Designing a minibinder against Staphylococcus TsaE

The target, the tRNA threonylcarbamoyladenosine biosynthesis protein TsaE: MIRINNLHEMDTFAAKLVSTLVTGDLILLNGDLGAGKTTLAQFIGKHLGVKRHINSPTFNIIKSYQGSKLKMHHMDCYRLEGMEEDLGFDEYFDDDGISIVEWSQFIQDLLPEEHLTIDIHIINEQERELSLNAQGKHYEAIKEAIENEYFID

The starting binder, 67 residues long: EERRRRRRRKLMKFFKFFLKIEKKLRKFFDENPEDVSVEVEDAAFEAFDAIFEITYEELIKILEEEQ

Modelled complex:
Amino acid sequence: MIRINNLHEMDTFAAKLVSTLVTGDLILLNGDLGAGKTTLAQFIGKHLGVKRHINSPTFNIIKSYQGSKLKMHHMDCYRLEGMEEDLGFDEYFDDDGISIVEWSQFIQDLLPEEHLTIDIHIINEQERELSLNAQGKHYEAIKEAIENEYFID
Amino acid sequence: EERRRRRRRKLMKFFKFFLKIEKKLRKFFDENPEDVSVEVEDAAFEAFDAIFEITYEELIKILEEEQ
């Protein structure tokens, strides 16, 4: 569990995460409404060198950004609950850059098996706790590298 | 039940159409970095996002009225 006490610490976490990412990486962001999924995605995009304003893709489903380091495909699947049709997600997962998915449970059957999941737990108005769950050796290495920066008892 | 399937099909068609446009817009700016500034690119995507949102909201209103 990684403790995040304020927005600055979330920004620092995003910087550390981005330092471990390579093209093709898939990050799933989990948490309740208002947990900070979009805020974390914005910080990740910032550290990837995205210059454009990053907005929630809630109604767009998918917004793609070019960063100086990597492309970022930002997805919000909330509006896809109960829909069976594939929007061509593999085209984005297989594209140059990284993919960040909010509400990924609504496209669970379409997700690559290997990924990193970040669960954002609300502690109070300003504080969060992050749980990292890795699927695949590449993501296990990412998880380990990040957690070594955040030594917790 | 059949009405629900028609509504979902219309929504998916709408999403596919706008995602295709977004992709072409991104490709244009990615392939022409020397011709336009980041400020122009940002303005173009803000305008596109506004069109997408307004159009989506009108579509939802129409679909809800069709019951």

Two binder helices meet the site. Helix 1 lies along the target's hydrophobic Ile61, Ile62, Met83 and Leu87, with the acidic Glu85 and Glu91 nearby. Helix 2 faces a more polar stretch that includes target Arg52, Phe59, Asn60, Lys63 and Arg79. Every structure and outcome here is predicted, and nothing rests on measured binding. Each variant makes one or two swaps in the parent, the best binder so far.

1. Glu46Asp shortens an acidic side chain on helix 2 that has no steady contact with the target. The predicted binding outlook is neutral, and the parent stays. Aspartate finds no lasting partner either, which probably explains why the lost length matters so little.

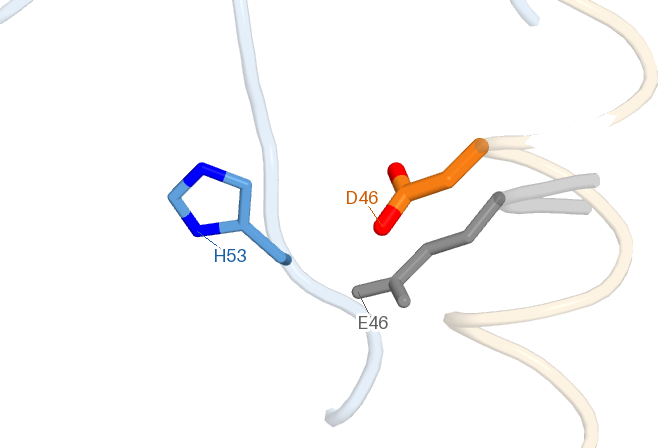
Glu46Asp near target His53, with the old side chain in gray, the new one in orange and the target in blue. Each close-up shows one of several predicted models, with close polar atoms joined by dashes; the description keeps to bonds found in a majority of the models.

2. Glu22Met/Glu41Ala changes both helices. Glu22 hydrogen-bonds to the backbone of target Ser64, and Glu41 rests against target Arg52. The computed effect on binding is unfavorable, so the swaps are dropped. The variant cannot be placed reliably on the target. Methionine is a poor hydrogen-bond partner and alanine has little reach, so either could be responsible.

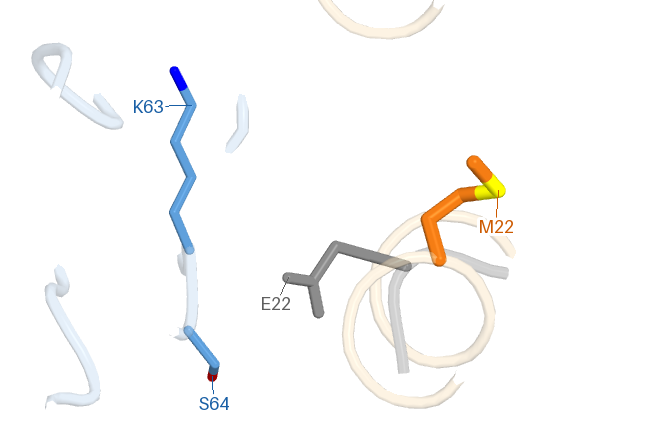
Glu22Met, overlaid on the parent's pose, with target Lys63 and Ser64.

3. Asp42Glu lengthens a helix 2 residue that only grazes target Arg52 and His53. With it in place, the binder is predicted to match the parent, which is retained. Glutamate now lies against Arg52, but binder Arg26 also ends up near that arginine instead of target Lys71. The added contact evidently buys little.

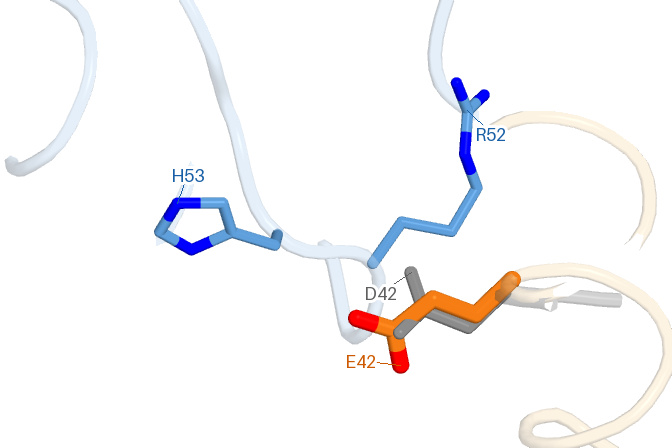
Asp42Glu with target Arg52 and His53.

4. Glu22Gln/Arg26Asp alters the helix 1 residues that meet target Ser64. Glu22 bonds to its backbone, while Arg26 leans on it, close to the like-charged target Lys71. Affinity is estimated to be close to the parent's, and neither swap is kept. Gln22 hydrogen-bonds to target Asn60, while Asp26 takes over the Ser64 bond and forms a salt bridge with target Arg52. Binder Asp30 also pairs with Arg52, but binder Asp49 loses its bridge to target Lys63, and helix 2 sheds other contacts. Gains and losses seem to cancel.

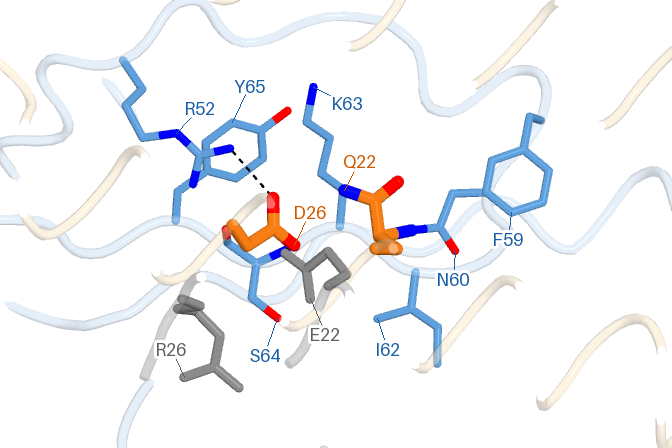
Glu22Gln/Arg26Asp with target Arg52, Asn60, Lys63 and Ser64.

5. Met12Ala/Leu19Pro replaces two hydrophobic residues on helix 1. Met12 covers target Met83, Glu85 and Leu87, and Leu19 touches target Ile62 and Leu87. The modelled interface is plausibly less stable, and the parent stands. No dependable binding arrangement emerges. Alanine removes nonpolar surface and proline disrupts a helix's backbone hydrogen bonds, so both are reasonable suspects.

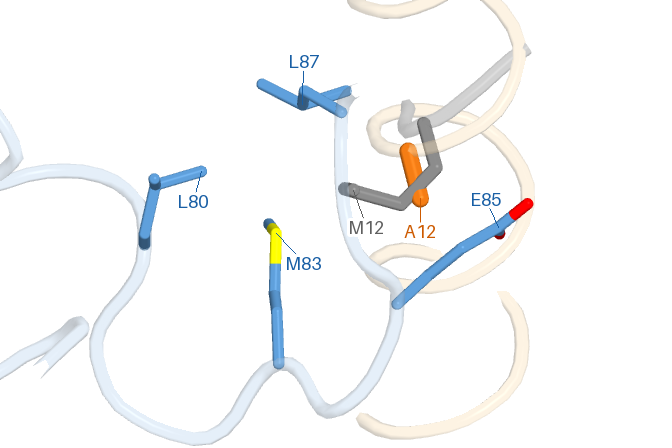
Met12Ala, overlaid on the parent's pose, with target Met83, Glu85 and Leu87.

6. Phe52Ala/Glu53Asp trims neighbors on helix 2. Both touch target Phe59, and Phe52 also meets target Asn60. The predicted outlook is negative, and the pair is discarded. The binder's position becomes uncertain, perhaps because shortening both side chains leaves the Phe59 ring with too little cover.

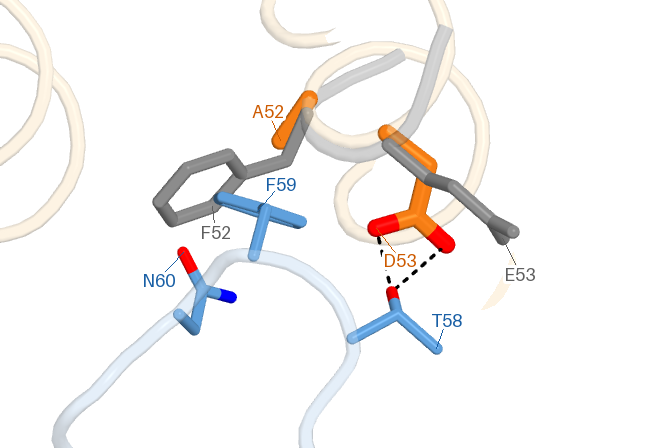
Phe52Ala/Glu53Asp with target Phe59 and Asn60.

7. Arg26Gln/Phe52Gln puts amides in place of the arginine on target Ser64 and the ring on target Phe59 and Asn60. The effect on binding is computed to be unfavorable, so the parent remains. There is no trustworthy complex to inspect. A flexible, polar glutamine may be a poor neighbor for Phe59, though the swaps cannot be judged separately.

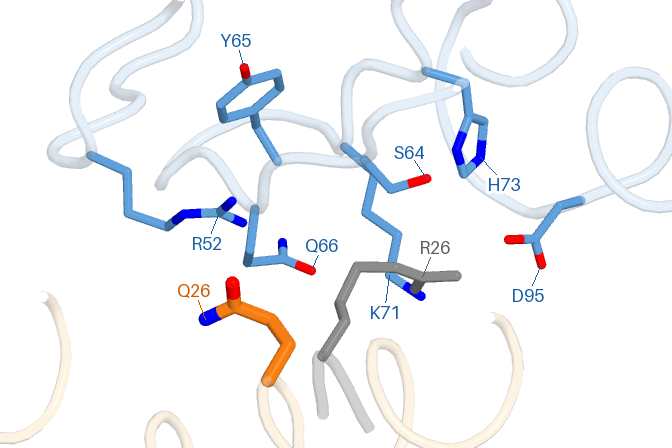
Arg26Gln with target Ser64, Tyr65, Gln66 and Lys71.

8. Arg26His changes only the residue that touches target Ser64 near target Lys71. The binder is expected to perform about as well as the parent, and the swap is not adopted. Histidine keeps the Ser64 contact and removes the like-charge pairing, suggesting that this repulsion costs little and that arginine is not essential here.

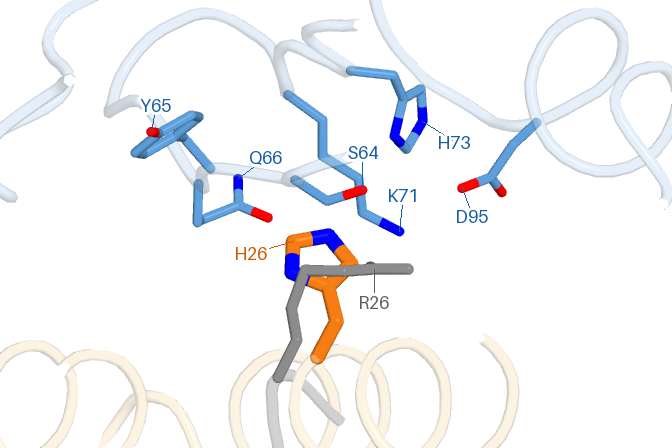
Arg26His with target Ser64, Gln66 and Lys71.

9. Val38Leu/Phe45His edits helix 2, where Val38 just brushes target Lys51 and Phe45 lies against target Arg52. Estimated affinity is higher, and this variant becomes the parent. Leu38 reaches both Lys51 and Arg52, His45 keeps the Arg52 contact, and binder Asp42 settles against target His53. Leucine may fit the hydrocarbon stems of these basic residues, while histidine offers a ring capable of hydrogen bonding. The credit belongs to the pair.

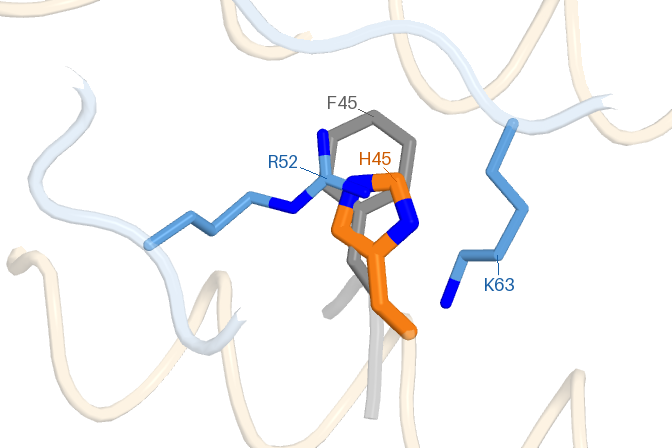
Phe45His with target Arg52 and Lys63.

10. Phe15Trp/Leu38Gln changes the helix 1 ring nestled among target Ile61, Leu80, Met83 and Leu87, along with the leucine on target Lys51 and Arg52. The interface is predicted to be far less stable, so both swaps are dropped. No convincing placement is found. Tryptophan may crowd the hydrophobic patch, or glutamine may give up useful nonpolar contact.

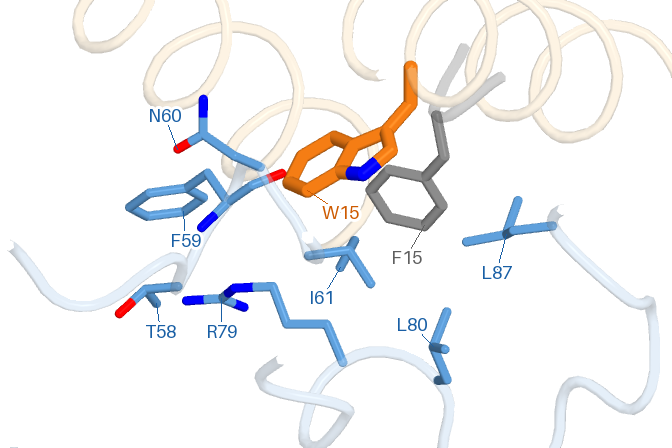
Phe15Trp, overlaid on the parent's pose, with target Ile61, Leu80 and Leu87.

11. Arg26Ile/His45Glu replaces the residues touching target Ser64 and Arg52, respectively. The computed outlook is strongly negative, and the parent is unchanged. The binder has no well-defined position. Although glutamate could in principle pair with Arg52, a flat ring may suit it better. Alternatively, branched, nonpolar isoleucine may sit badly beside Ser64.

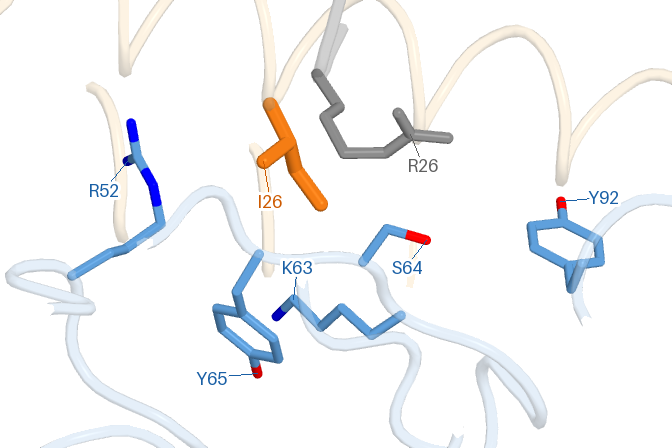
Arg26Ile with target Arg52, Lys63 and Ser64.

12. Asp42Asn removes the charge from a residue that now touches target Arg52 and His53 and hydrogen-bonds to the His53 backbone. The predicted effect is favorable, and the swap is carried forward. Asparagine keeps those contacts, and binder Glu41 gains a salt bridge to Arg52. A neutral amide may suit the backbone better, or reduce the crowding of negative charge beside Glu41.

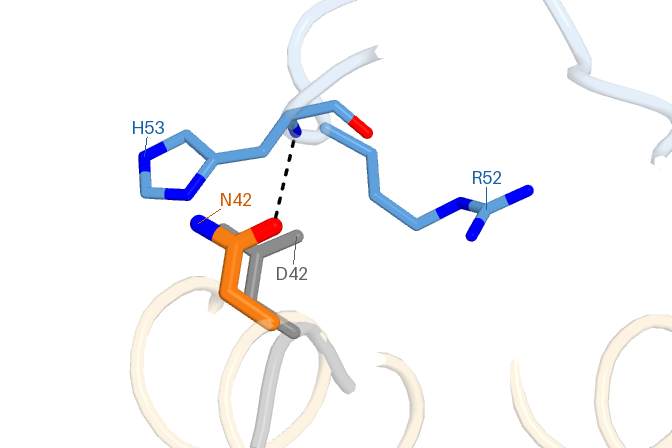
Asp42Asn with target Arg52 and His53.

13. Leu11Met/Glu22Ser changes helix 1, where Leu11 touches target Met83, and Glu22 lies along target Lys63 while bonding to the Ser64 backbone. The binder is predicted to fall far short of the parent, which stays. Its placement is unreliable. Serine is probably too short to preserve the backbone bond, although the more flexible methionine could also contribute.

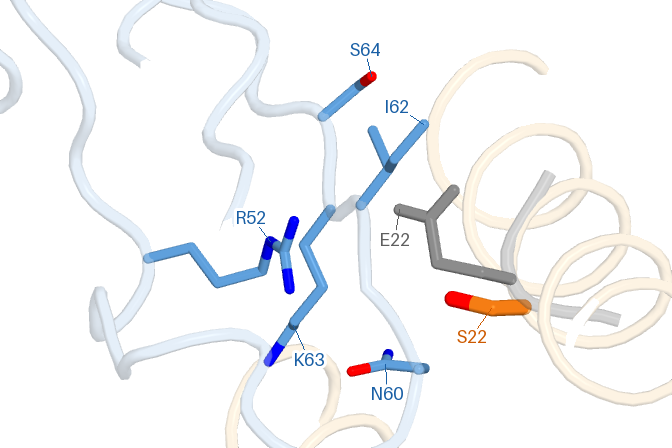
Glu22Ser, overlaid on the parent's pose, with target Lys63 and Ser64.

14. Lys23Leu/Phe52Ser replaces a helix 1 lysine that pairs with target Glu91 and the ring against target Asn60. Affinity is estimated to be much lower, and neither swap survives. The complex is too uncertain to show new contacts. Leucine cannot form the salt bridge and serine offers little surface, so either loss might matter.

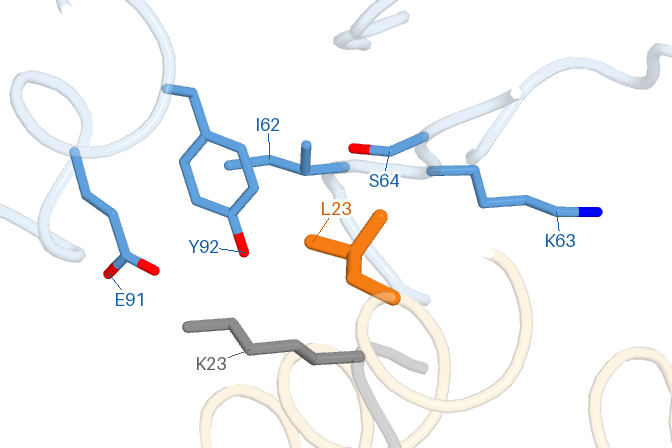
Lys23Leu, overlaid on the parent's pose, with target Glu91 and Tyr92.

15. Leu11Thr/Tyr56Trp changes the leucine on target Met83 and the helix 2 tyrosine on target Phe59 and Arg79. The modelled interface is much less stable, so the parent holds. Thr11 makes no steady contact, and Trp56 keeps Arg79 but trades Phe59 for Met83. Binder Arg8 loses target Gly82 and Met83, and binder Phe15 loses target Leu80. Together the swaps appear to loosen this end of helix 1.

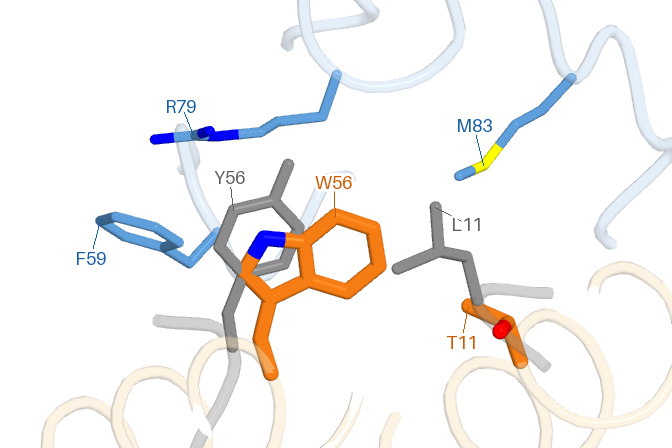
Leu11Thr/Tyr56Trp with target Phe59, Arg79 and Met83.

16. Leu19Ile/Phe52Thr introduces beta-branched side chains in place of the leucine on target Ile62 and Leu87 and the ring on target Asn60. The predicted outlook is positive, making this the new parent. Ile19 keeps both contacts, while Thr52 touches target Phe59 and Asn60 and hydrogen-bonds to the latter. Binder Arg8 loses target Gly82. Threonine's methyl and hydroxyl may suit this mixed surface, but Ile19 could share the credit. The earlier alanine, glutamine and serine at position 52 all came with other swaps, so they never established a need for a ring.

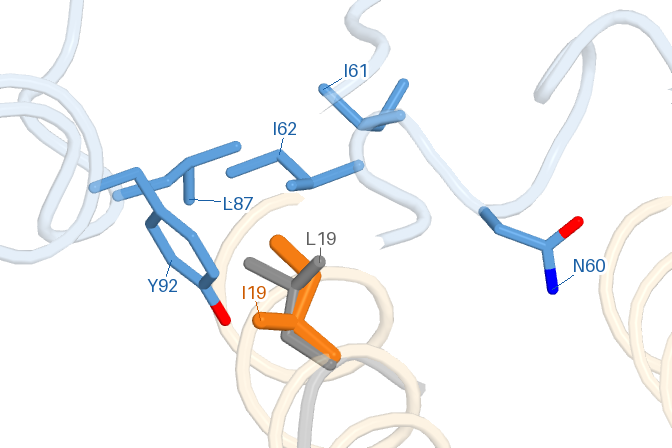
Leu19Ile with target Ile61, Ile62 and Leu87.

17. Lys16Met removes the charge from a helix 1 residue lying against target Leu87. The computed effect is strongly unfavorable, and lysine stays. The binder can no longer be positioned with confidence. The Leu87 contact does not explain this, since methionine should suit it. Lysine paired with target Glu85 in the starting design, so its charge may still matter near that acidic loop.

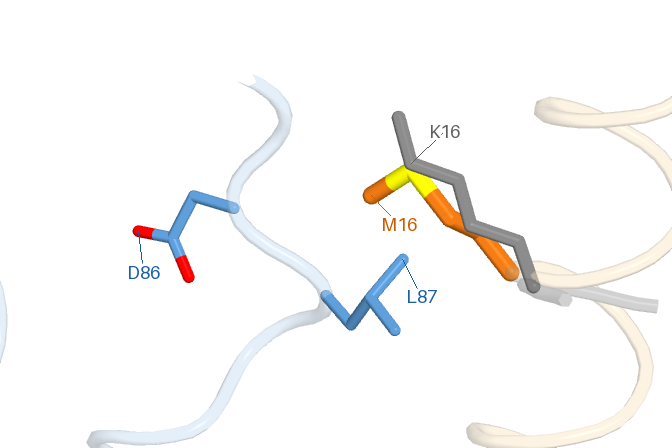
Lys16Met with target Asp86 and Leu87.

18. Met12Tyr/Phe48Tyr replaces the methionine on target Met83, Glu85 and Leu87 and a helix 2 ring that only skims target Asn60. The binder is predicted to outperform the parent, and both swaps are kept. Tyr12 retains Glu85 and Leu87 but leaves Met83, while Tyr48 makes fuller contact with Asn60. Tyrosine's ring and polar tip may suit these partly polar surfaces, though neither swap is isolated. Binder Thr52 loses its hydrogen bond to Asn60, so that bond seems dispensable.

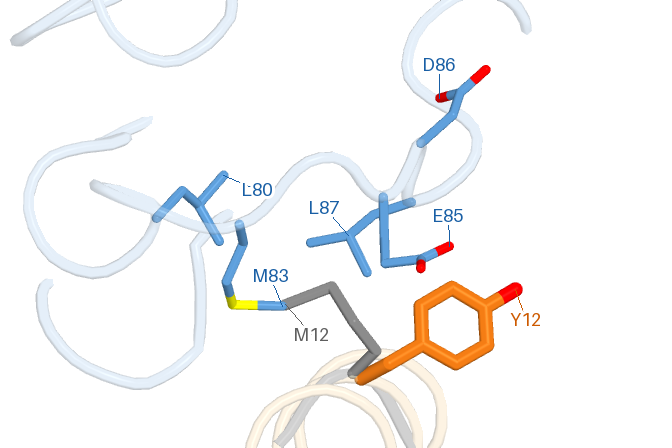
Met12Tyr with target Met83, Glu85 and Leu87.

The best design carries Met12Tyr/Leu19Ile/Val38Leu/Asp42Asn/Phe45His/Phe48Tyr/Phe52Thr. It is predicted to bind far better than the starting design, with a confidently modelled interface.

Its sequence: EERRRRRRRKLYKFFKFFIKIEKKLRKFFDENPEDVSLEVENAAHEAYDAITEITYEELIKILEEEQ

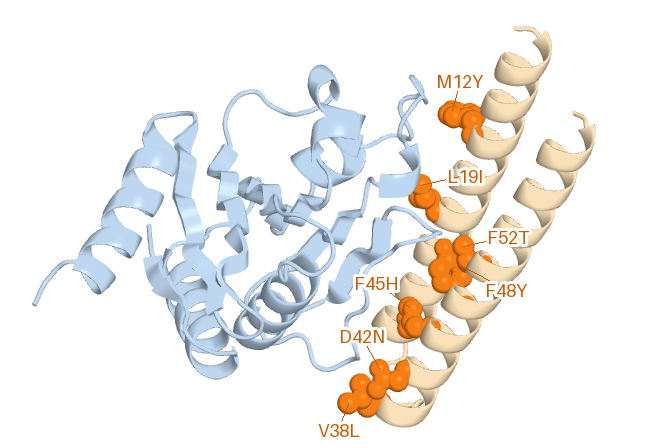
The final complex, with the target in pale blue, the binder in pale orange and the side chains that differ from the start as orange spheres.

On helix 1, the predictions favor hydrophobic cover for target Ile61, Ile62, Leu80, Met83 and Leu87, supplied by binder Leu11, Tyr12, Phe15 and Ile19. Around that patch, they favor lysine at binder position 16, a hydrogen-bond partner for the target Ser64 backbone such as Glu22, and probably Lys23 opposite target Glu91.

On helix 2, they favor side chains that combine surface contact with polar groups. Binder Leu38 lies along target Lys51 and Arg52, Glu41 and His45 bond to Arg52, and neutral Asn42 holds the target His53 backbone. Binder Tyr48, Thr52, Glu53 and Tyr56 cover the target's Phe59, Asn60 and Arg79 between them, while Asp49 pairs with target Lys63. Binder positions 26 and 46 tolerate some variation.

The clearest predicted change to avoid is methionine for Lys16. Paired swaps also argue, less directly, against proline in helix 1, shrinking positions 11 or 12, tryptophan at 15 or 56, methionine or serine at 22, and glutamate at 45.